Engineer: The target is FliS, a flagellar secretion chaperone from a Bdellovibrionales bacterium.

Target sequence: MNNKKPINAYRTTQANTASRGTLLLMMYEGAIRFIRLAIAANEQGKHDEKLEKIKRARAIVQELQRTLDYEKGGSLAFQLDRLYGFVNNRLMRGSIEKEPKVLEEAIEVLQTLLGGWREAVQNFEHSDKAVQKTNK

Starting minibinder: MEELIEFFKENNEPESQLKILIALLDVLRIIIKFLEERLEEAEDDDDDDDDDIEEIKSELNSFKSNLKELISIIKKEKKKIKKKQ

Modelled complex:
């Protein structure tokens, strides 16, 4: 029946390591890092470097968009697509505009989404968090 | 993403789904705030740029519609959790 969660918004390959969802979190973190590097390059007047970092961030966001699974994700996948579209728009404008405001907006959106995904992953791994073993 | 699918499938936890939906709600509010700030700036500018203002208004309306839809979904999910309790 409807035993499977409608939260399925992405197509993925199974990772061989780490906790579930780690790849998704790393993609968000990578995109945010590249945007921050673009802002730093912008402050230094390094426009070629700025454009390169924006391209890398866009590639990650586009991959997030491309891997959405609308059949299983339904409304969630549709909403995420809209939000990634906004982020892509801000990154495109950031390539042209001197001021980094639109890049900072992109970061705030991605960081808020990342926070939500982190909470969802932690909630699932509630018992697994106790298995921090002998961390010395 | 199959790892996330298996994660929620095995857990079958409405609470985890609700947390993600609330994060989406927070993002939609943030985007609406950014667009409202843009609209205010565009209306205060004496430029004859009515096309930009209408584009911002159209985008703002689209995200506000998405916000209304998401609030309805969240209310339904909260109802399901409450009913199970």
């Amino acid at each position: 029946m409807n035993n499977k969660k409608p939260i399925n918004a992405y197509r993925t390959t199974q990772a061989n390591t780490a906790s579930r969802g780690t790849l998704l979190l790393m993609m968000y973190e990578g995109a945010i890092r590249f945007i921050r590097l673009a802002i730093a390059a912008n402050e230094q007047g390094k426009h070629d470097e700025k454009l390169e970092k924006i391209k890398r961030a866009r590639a990650i966001v586009q991959e997030l968009q491309r891997t959405l699974d609308y059949e299983k994700g339904g409304s969630l996948a549709f909403q995420l697509d809209r939000l990634y579209g906004f982020v892509n728009n801000r990154l495109m404008r950031g390539s042209i505009e001197k001021e980094p405001k639109v890049l900072e907006e992109a970061i705030e959106v991605l960081q808020t989404l990342l926070g939500g995904w982190r909470e969802a992953v932690q909630n699932f791994e509630h018992s697994d968090k106790a298995v921090q073993k002998t961390n010395k | 993403m199959e790892e996330l699918i298996e994660f929620f499938k095995e857990n079958n936890e409405p609470e985890s789904q609700l947390k993600i939906l609330i994060a989406l709600l927070d993002v939609l509010r943030i985007i609406i705030k950014f667009l409202e700030e843009r609209l205010e700036e565009a209306e205060d500018d004496d430029d004859d740029d009515d096309d930009d203002i209408e584009e911002i208004k159209s985008e703002l309306n689209s995200f506000k519609s998405n916000l209304k839809e998401l609030i309805s979904i969240i209310k339904k999910e909260k109802k399901k959790i409450k009913k199970k309790q």

Where is the site?

Analyst: It is mostly helical, with target Leu76, Leu83, Phe86, Trp117 and Phe124 among charged neighbours. Every structure and outcome here is computed rather than measured.

Engineer: How does the binder fare with arginine in place of Glu6 and glutamine in place of Asn66?

Analyst: Both together are predicted to be tolerated, leaving the start as the running best. Position 6 loses its faint contact with target Arg20. Gln66 hydrogen-bonds to target Gln79, which Asn66 only grazed, without net benefit.

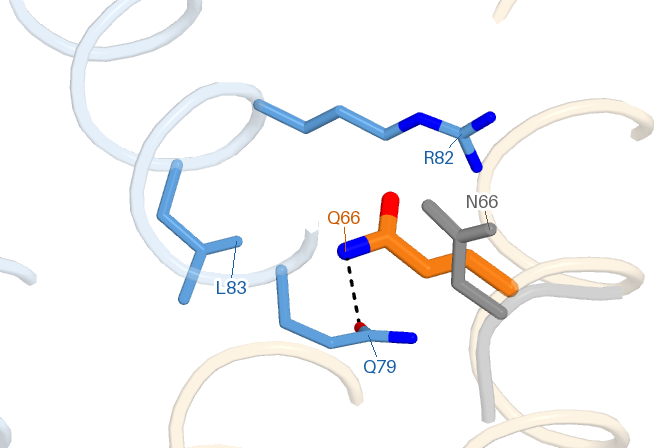
Glutamine in place of Asn66 near target Gln79 and Arg82, with the old side chain gray, the new orange and target residues blue. The close-ups each come from a single predicted structure, whose polar contacts are dashed; the text follows the consensus of the predictions, so the two can differ.

Engineer: Valine in place of Phe34 and tyrosine in place of Glu59?

Analyst: That design underperforms in silico. Phe34 lay against target Phe86, Glu105 and Glu108, while Glu59 skimmed Phe86. No reliable pose emerges, and neither mutation can be singled out.

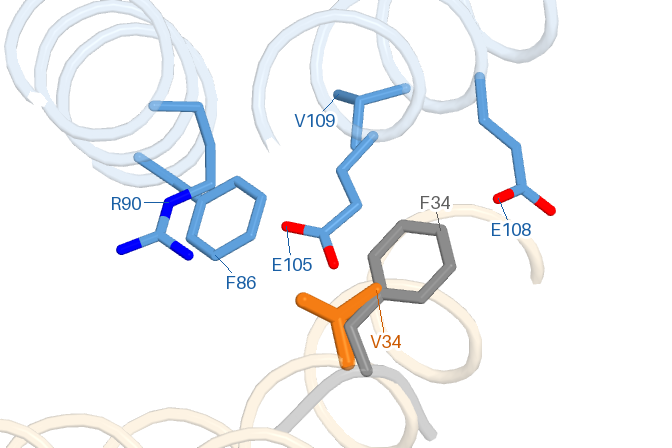
Valine in place of Phe34, near target Phe86, Glu105 and Glu108.

Engineer: Arginine in place of Leu28 and leucine in place of Ile31?

Analyst: The pair is predicted to impair binding. Leu28 touched target Leu83, and Ile31 met target Phe86 and Val109. Charge or altered branching may suit this hydrophobic patch poorly, but the new pose is uncertain.

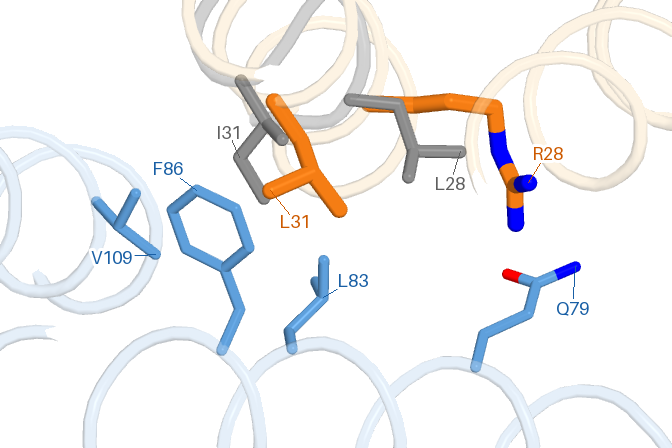
Arginine in place of Leu28 and leucine in place of Ile31, near target Leu83 and Phe86.

Engineer: Proline in place of Glu69?

Analyst: It is level by the score and not kept. A marginal contact with target Gln79 disappears, so there was probably little to lose, although proline often disturbs helices.

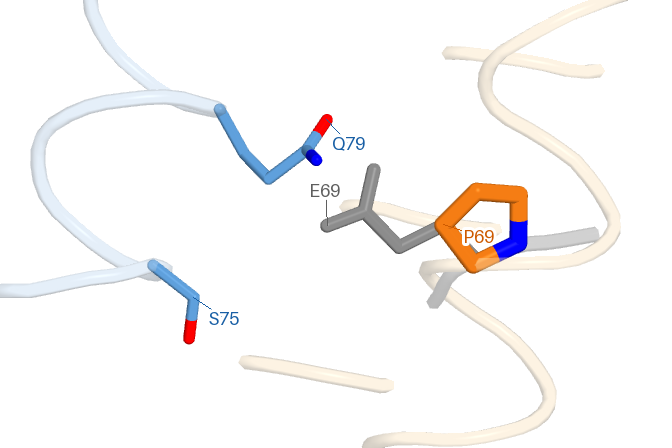
Proline in place of Glu69, near target Ser75 and Gln79.

Engineer: Asparagine in place of Phe34?

Analyst: This is predicted to be damaging. The binder can no longer be placed reliably. As with valine, the side chain is smaller, suggesting that the ring's broad contact with target Phe86 matters.

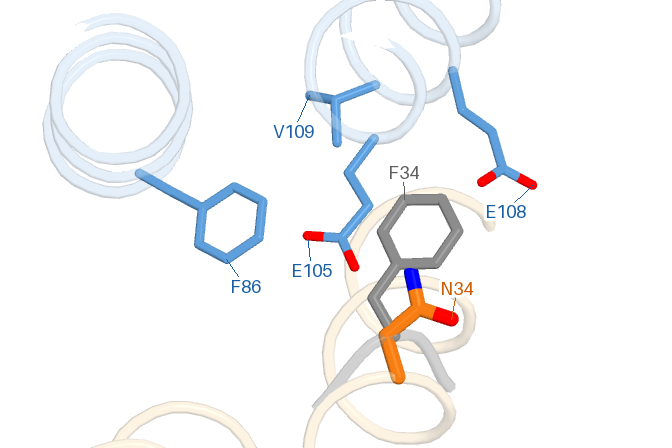
Asparagine in place of Phe34, near target Phe86 and Val109.

Engineer: Alanine in place of Leu4 and histidine in place of Glu13?

Analyst: This outperforms the start in silico and becomes the running best. Ala4 settles against target Leu24, which Leu4 only brushed. His13 reaches target Phe124 and Ser127, whereas Glu13 had no stable partner. Either mutation could be responsible.

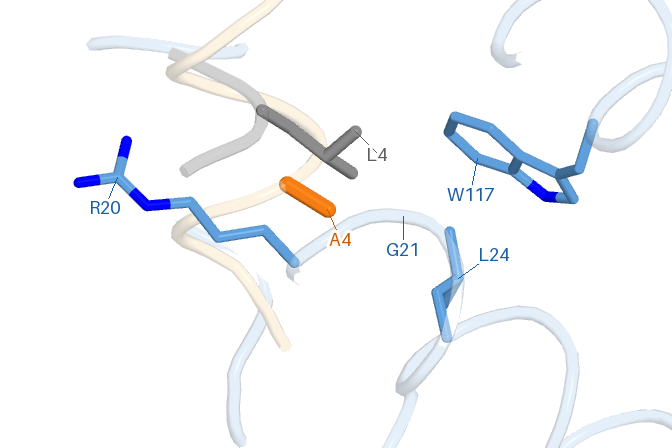
Alanine in place of Leu4, near target Leu24 and Trp117.

Engineer: Tyrosine in place of Ala4 and threonine in place of Asn66?

Analyst: The design is inferior by the score. Tyr4 still meets target Leu24, while Thr66 touches target Gln79 without the hydrogen bond Asn66 makes in the running best. Added bulk or that lost bond may explain it.

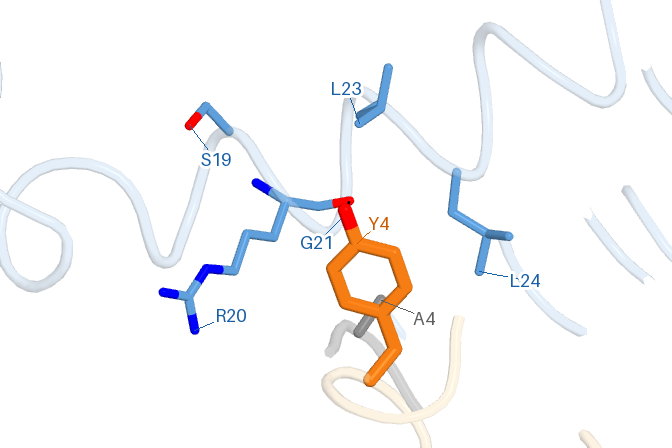
Tyrosine in place of Ala4, near target Leu23 and Leu24.

Engineer: Lysine in place of Ile30?

Analyst: It is expected to enhance affinity greatly and is carried forward. Isoleucine simply rested against target Glu108 and Thr112. Lysine keeps the Glu108 packing, adds a salt bridge there and hydrogen-bonds to Thr112, so its charged tip apparently suits these polar partners.

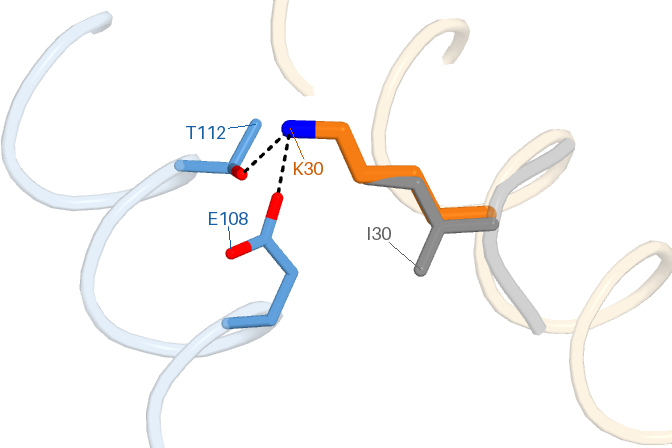
Lysine in place of Ile30, near target Glu108 and Thr112.

Engineer: Tryptophan in place of Glu15 and aspartate in place of Asn66?

Analyst: Together they are predicted to impair binding severely. Glu15 grazed target Asn123, and Trp15 finds no lasting partner. Position 66 trades a backbone hydrogen bond to target Gln79 for a salt bridge with target Arg82. Binder Glu2 also loses its hold around target Asp69. The cause remains unclear.

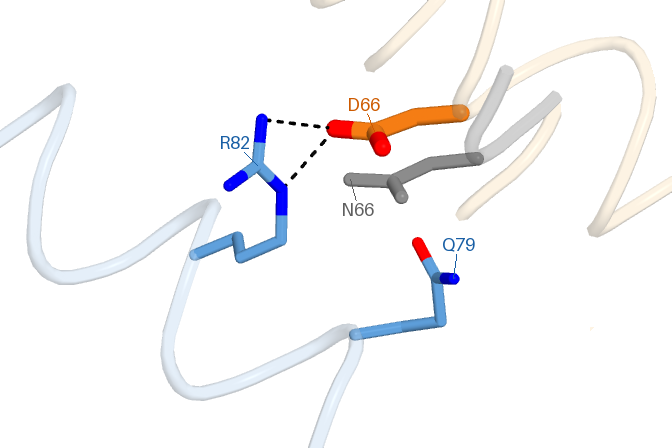
Aspartate in place of Asn66, near target Gln79 and Arg82.

Engineer: Phenylalanine in place of Glu2?

Analyst: It matches the running best in silico and is not adopted. Glu2 lay along target Leu68, Asp69 and Gly73, while Phe2 meets target Leu23, perhaps an even exchange.

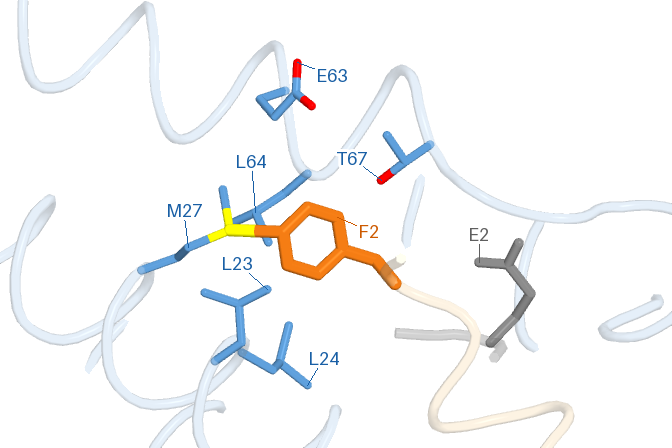
Phenylalanine in place of Glu2 near target Leu23, with the old binder overlaid on the new pose.

Engineer: Isoleucine in place of Leu24 and glutamate in place of Arg38?

Analyst: This design is superior by the score and becomes the running best. Binder Leu24 touched target Leu80, and Ile24 adds target Gln79 and Leu83. Arg38 faced like charges in target Arg90 and Arg93, whereas Glu38 forms salt bridges with both. Broader packing and complementary charge may each contribute.

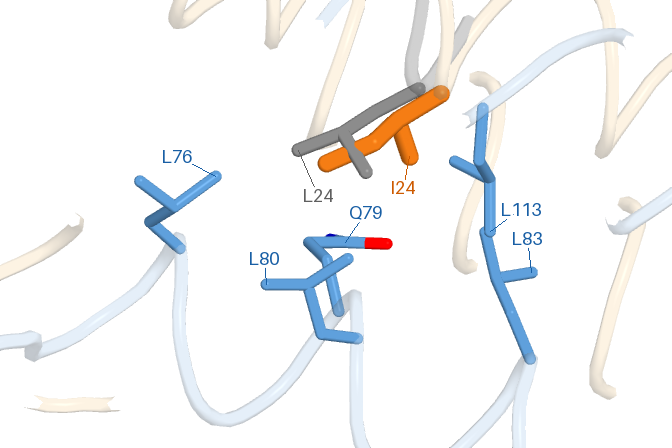
Isoleucine in place of binder Leu24, near target Gln79, Leu80 and Leu83.

Engineer: Aspartate in place of Asn66, alone?

Analyst: It is predicted to be tolerated but is not kept. A salt bridge with target Arg82 replaces the hydrogen bond to target Gln79. This casts suspicion on Trp15 in the earlier pair, although the background differs.

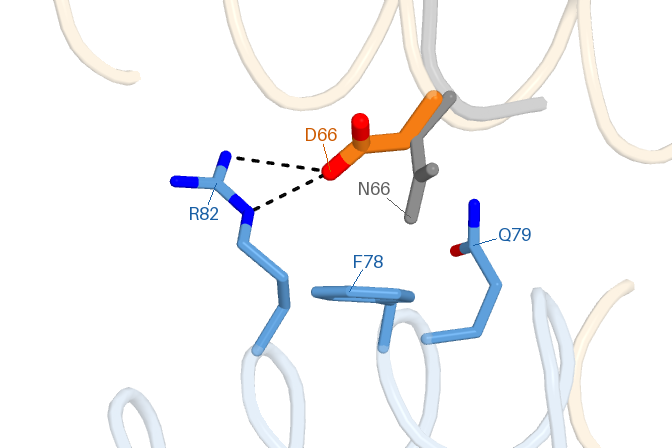
Aspartate in place of Asn66, near target Phe78, Gln79 and Arg82.

Engineer: Alanine in place of Val27?

Analyst: Predicted binding hardly changes, and valine stays. Alanine keeps target Leu83 and Thr112 but loses target Val109 and Leu113, suggesting some freedom in size here.

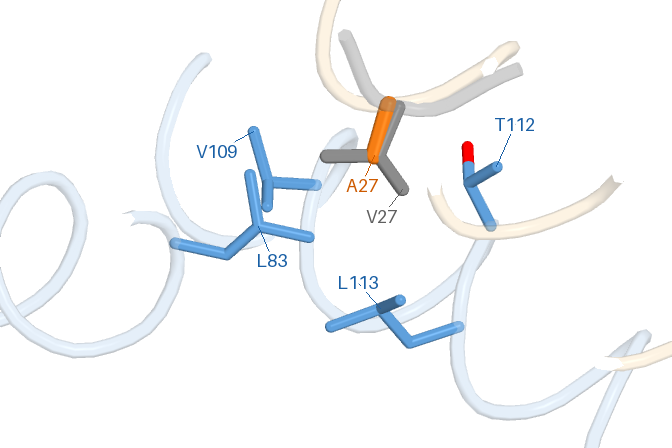
Alanine in place of Val27, near target Leu83, Val109, Thr112 and Leu113.

Engineer: Phenylalanine in place of Glu6 and glutamate in place of Ala23?

Analyst: These are expected to reduce affinity. Position 6 leaves target Lys72 and the like-charged Asp69 for target Thr17 and Arg20. Glu23, like alanine, only skims target Thr112 and Gly116. Binder Ser16 loses its hydrogen bond to target Ala120, so the cost may be indirect.

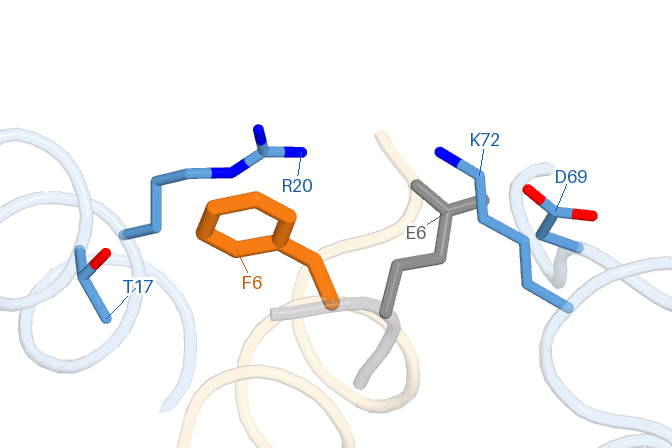
Phenylalanine in place of Glu6, with target Thr17, Arg20, Asp69 and Lys72.

Engineer: Alanine in place of Ser16 and glutamine in place of Ile20?

Analyst: The design underperforms in silico. Ala16 still touches target Ala120 but lacks serine's hydrogen bonds to target Ala120, Asn123 and Phe124. Gln20 bonds to the backbone of target Trp117 but gives up isoleucine's packing against target Leu76 and Ala120. Either loss could matter.

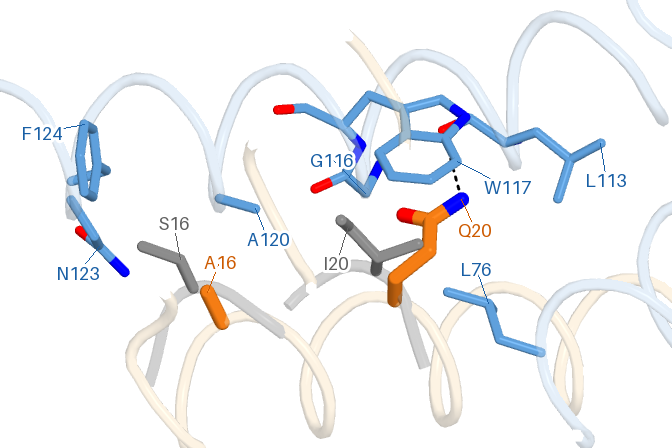
Alanine in place of Ser16 and glutamine in place of Ile20, near target Trp117, Ala120 and Asn123.

Engineer: Arginine in place of Lys9 and threonine in place of Glu10?

Analyst: The pair is neutral by the score and not retained. Arg9 preserves lysine's packing and hydrogen bond with target Lys72. Thr10 drops the salt bridge to that residue, which therefore seems dispensable.

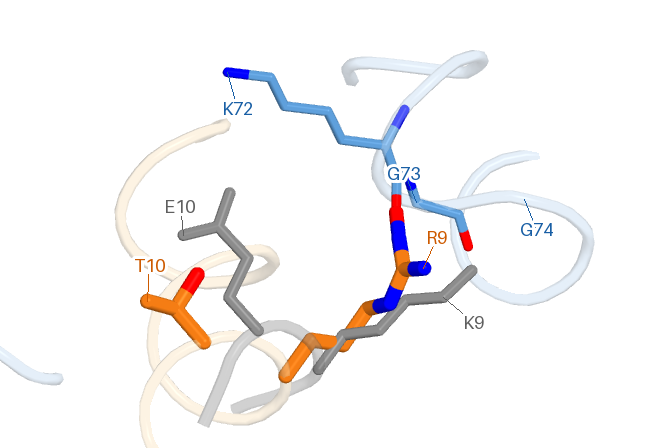
Arginine in place of Lys9 and threonine in place of Glu10, near target Lys72.

Engineer: Which design is best overall?

Analyst: The one carrying Ala4, His13, Ile24, Lys30 and Glu38. It far outperforms the start in silico, with a confidently predicted interface.

Final sequence: MEEAIEFFKENNHPESQLKILIAILDVLRKIIKFLEEELEEAEDDDDDDDDDIEEIKSELNSFKSNLKELISIIKKEKKKIKKKQ

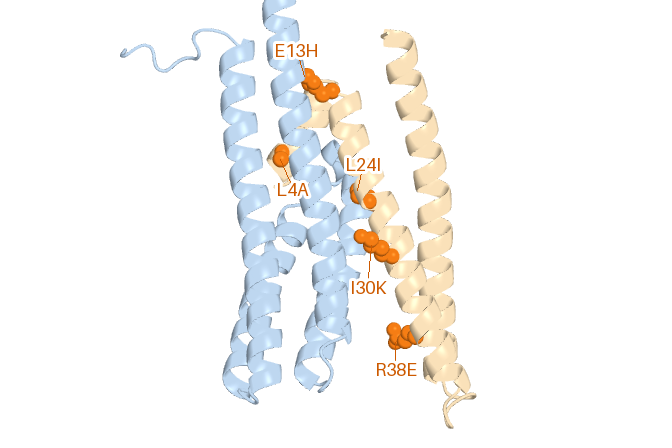
The final complex, with the target pale blue, the binder pale orange and mutated side chains as orange spheres.

Engineer: What does this target want from a binder?

Analyst: The predictions favor a hydrophobic face on the binder's second helix: Ile20, Ile24, Leu28, Ile31 and aromatic Phe34, covering target Leu76, Leu80, Leu83 and Phe86. Valine or alanine serves at 27. Binder Phe7, Phe8 and His13 gather around target Phe124.

Around that face they favor matched polar groups, most clearly Lys30 beside target Glu108 and Thr112. Glu38 facing target Arg90 and Arg93, a hydrogen-bonding Ser16 and a small residue at 4 also look favorable, though only from paired mutations. They argue against shrinking Phe34 and, less directly, against charge at 23 or 28, a polar residue at 20 and tryptophan at 15.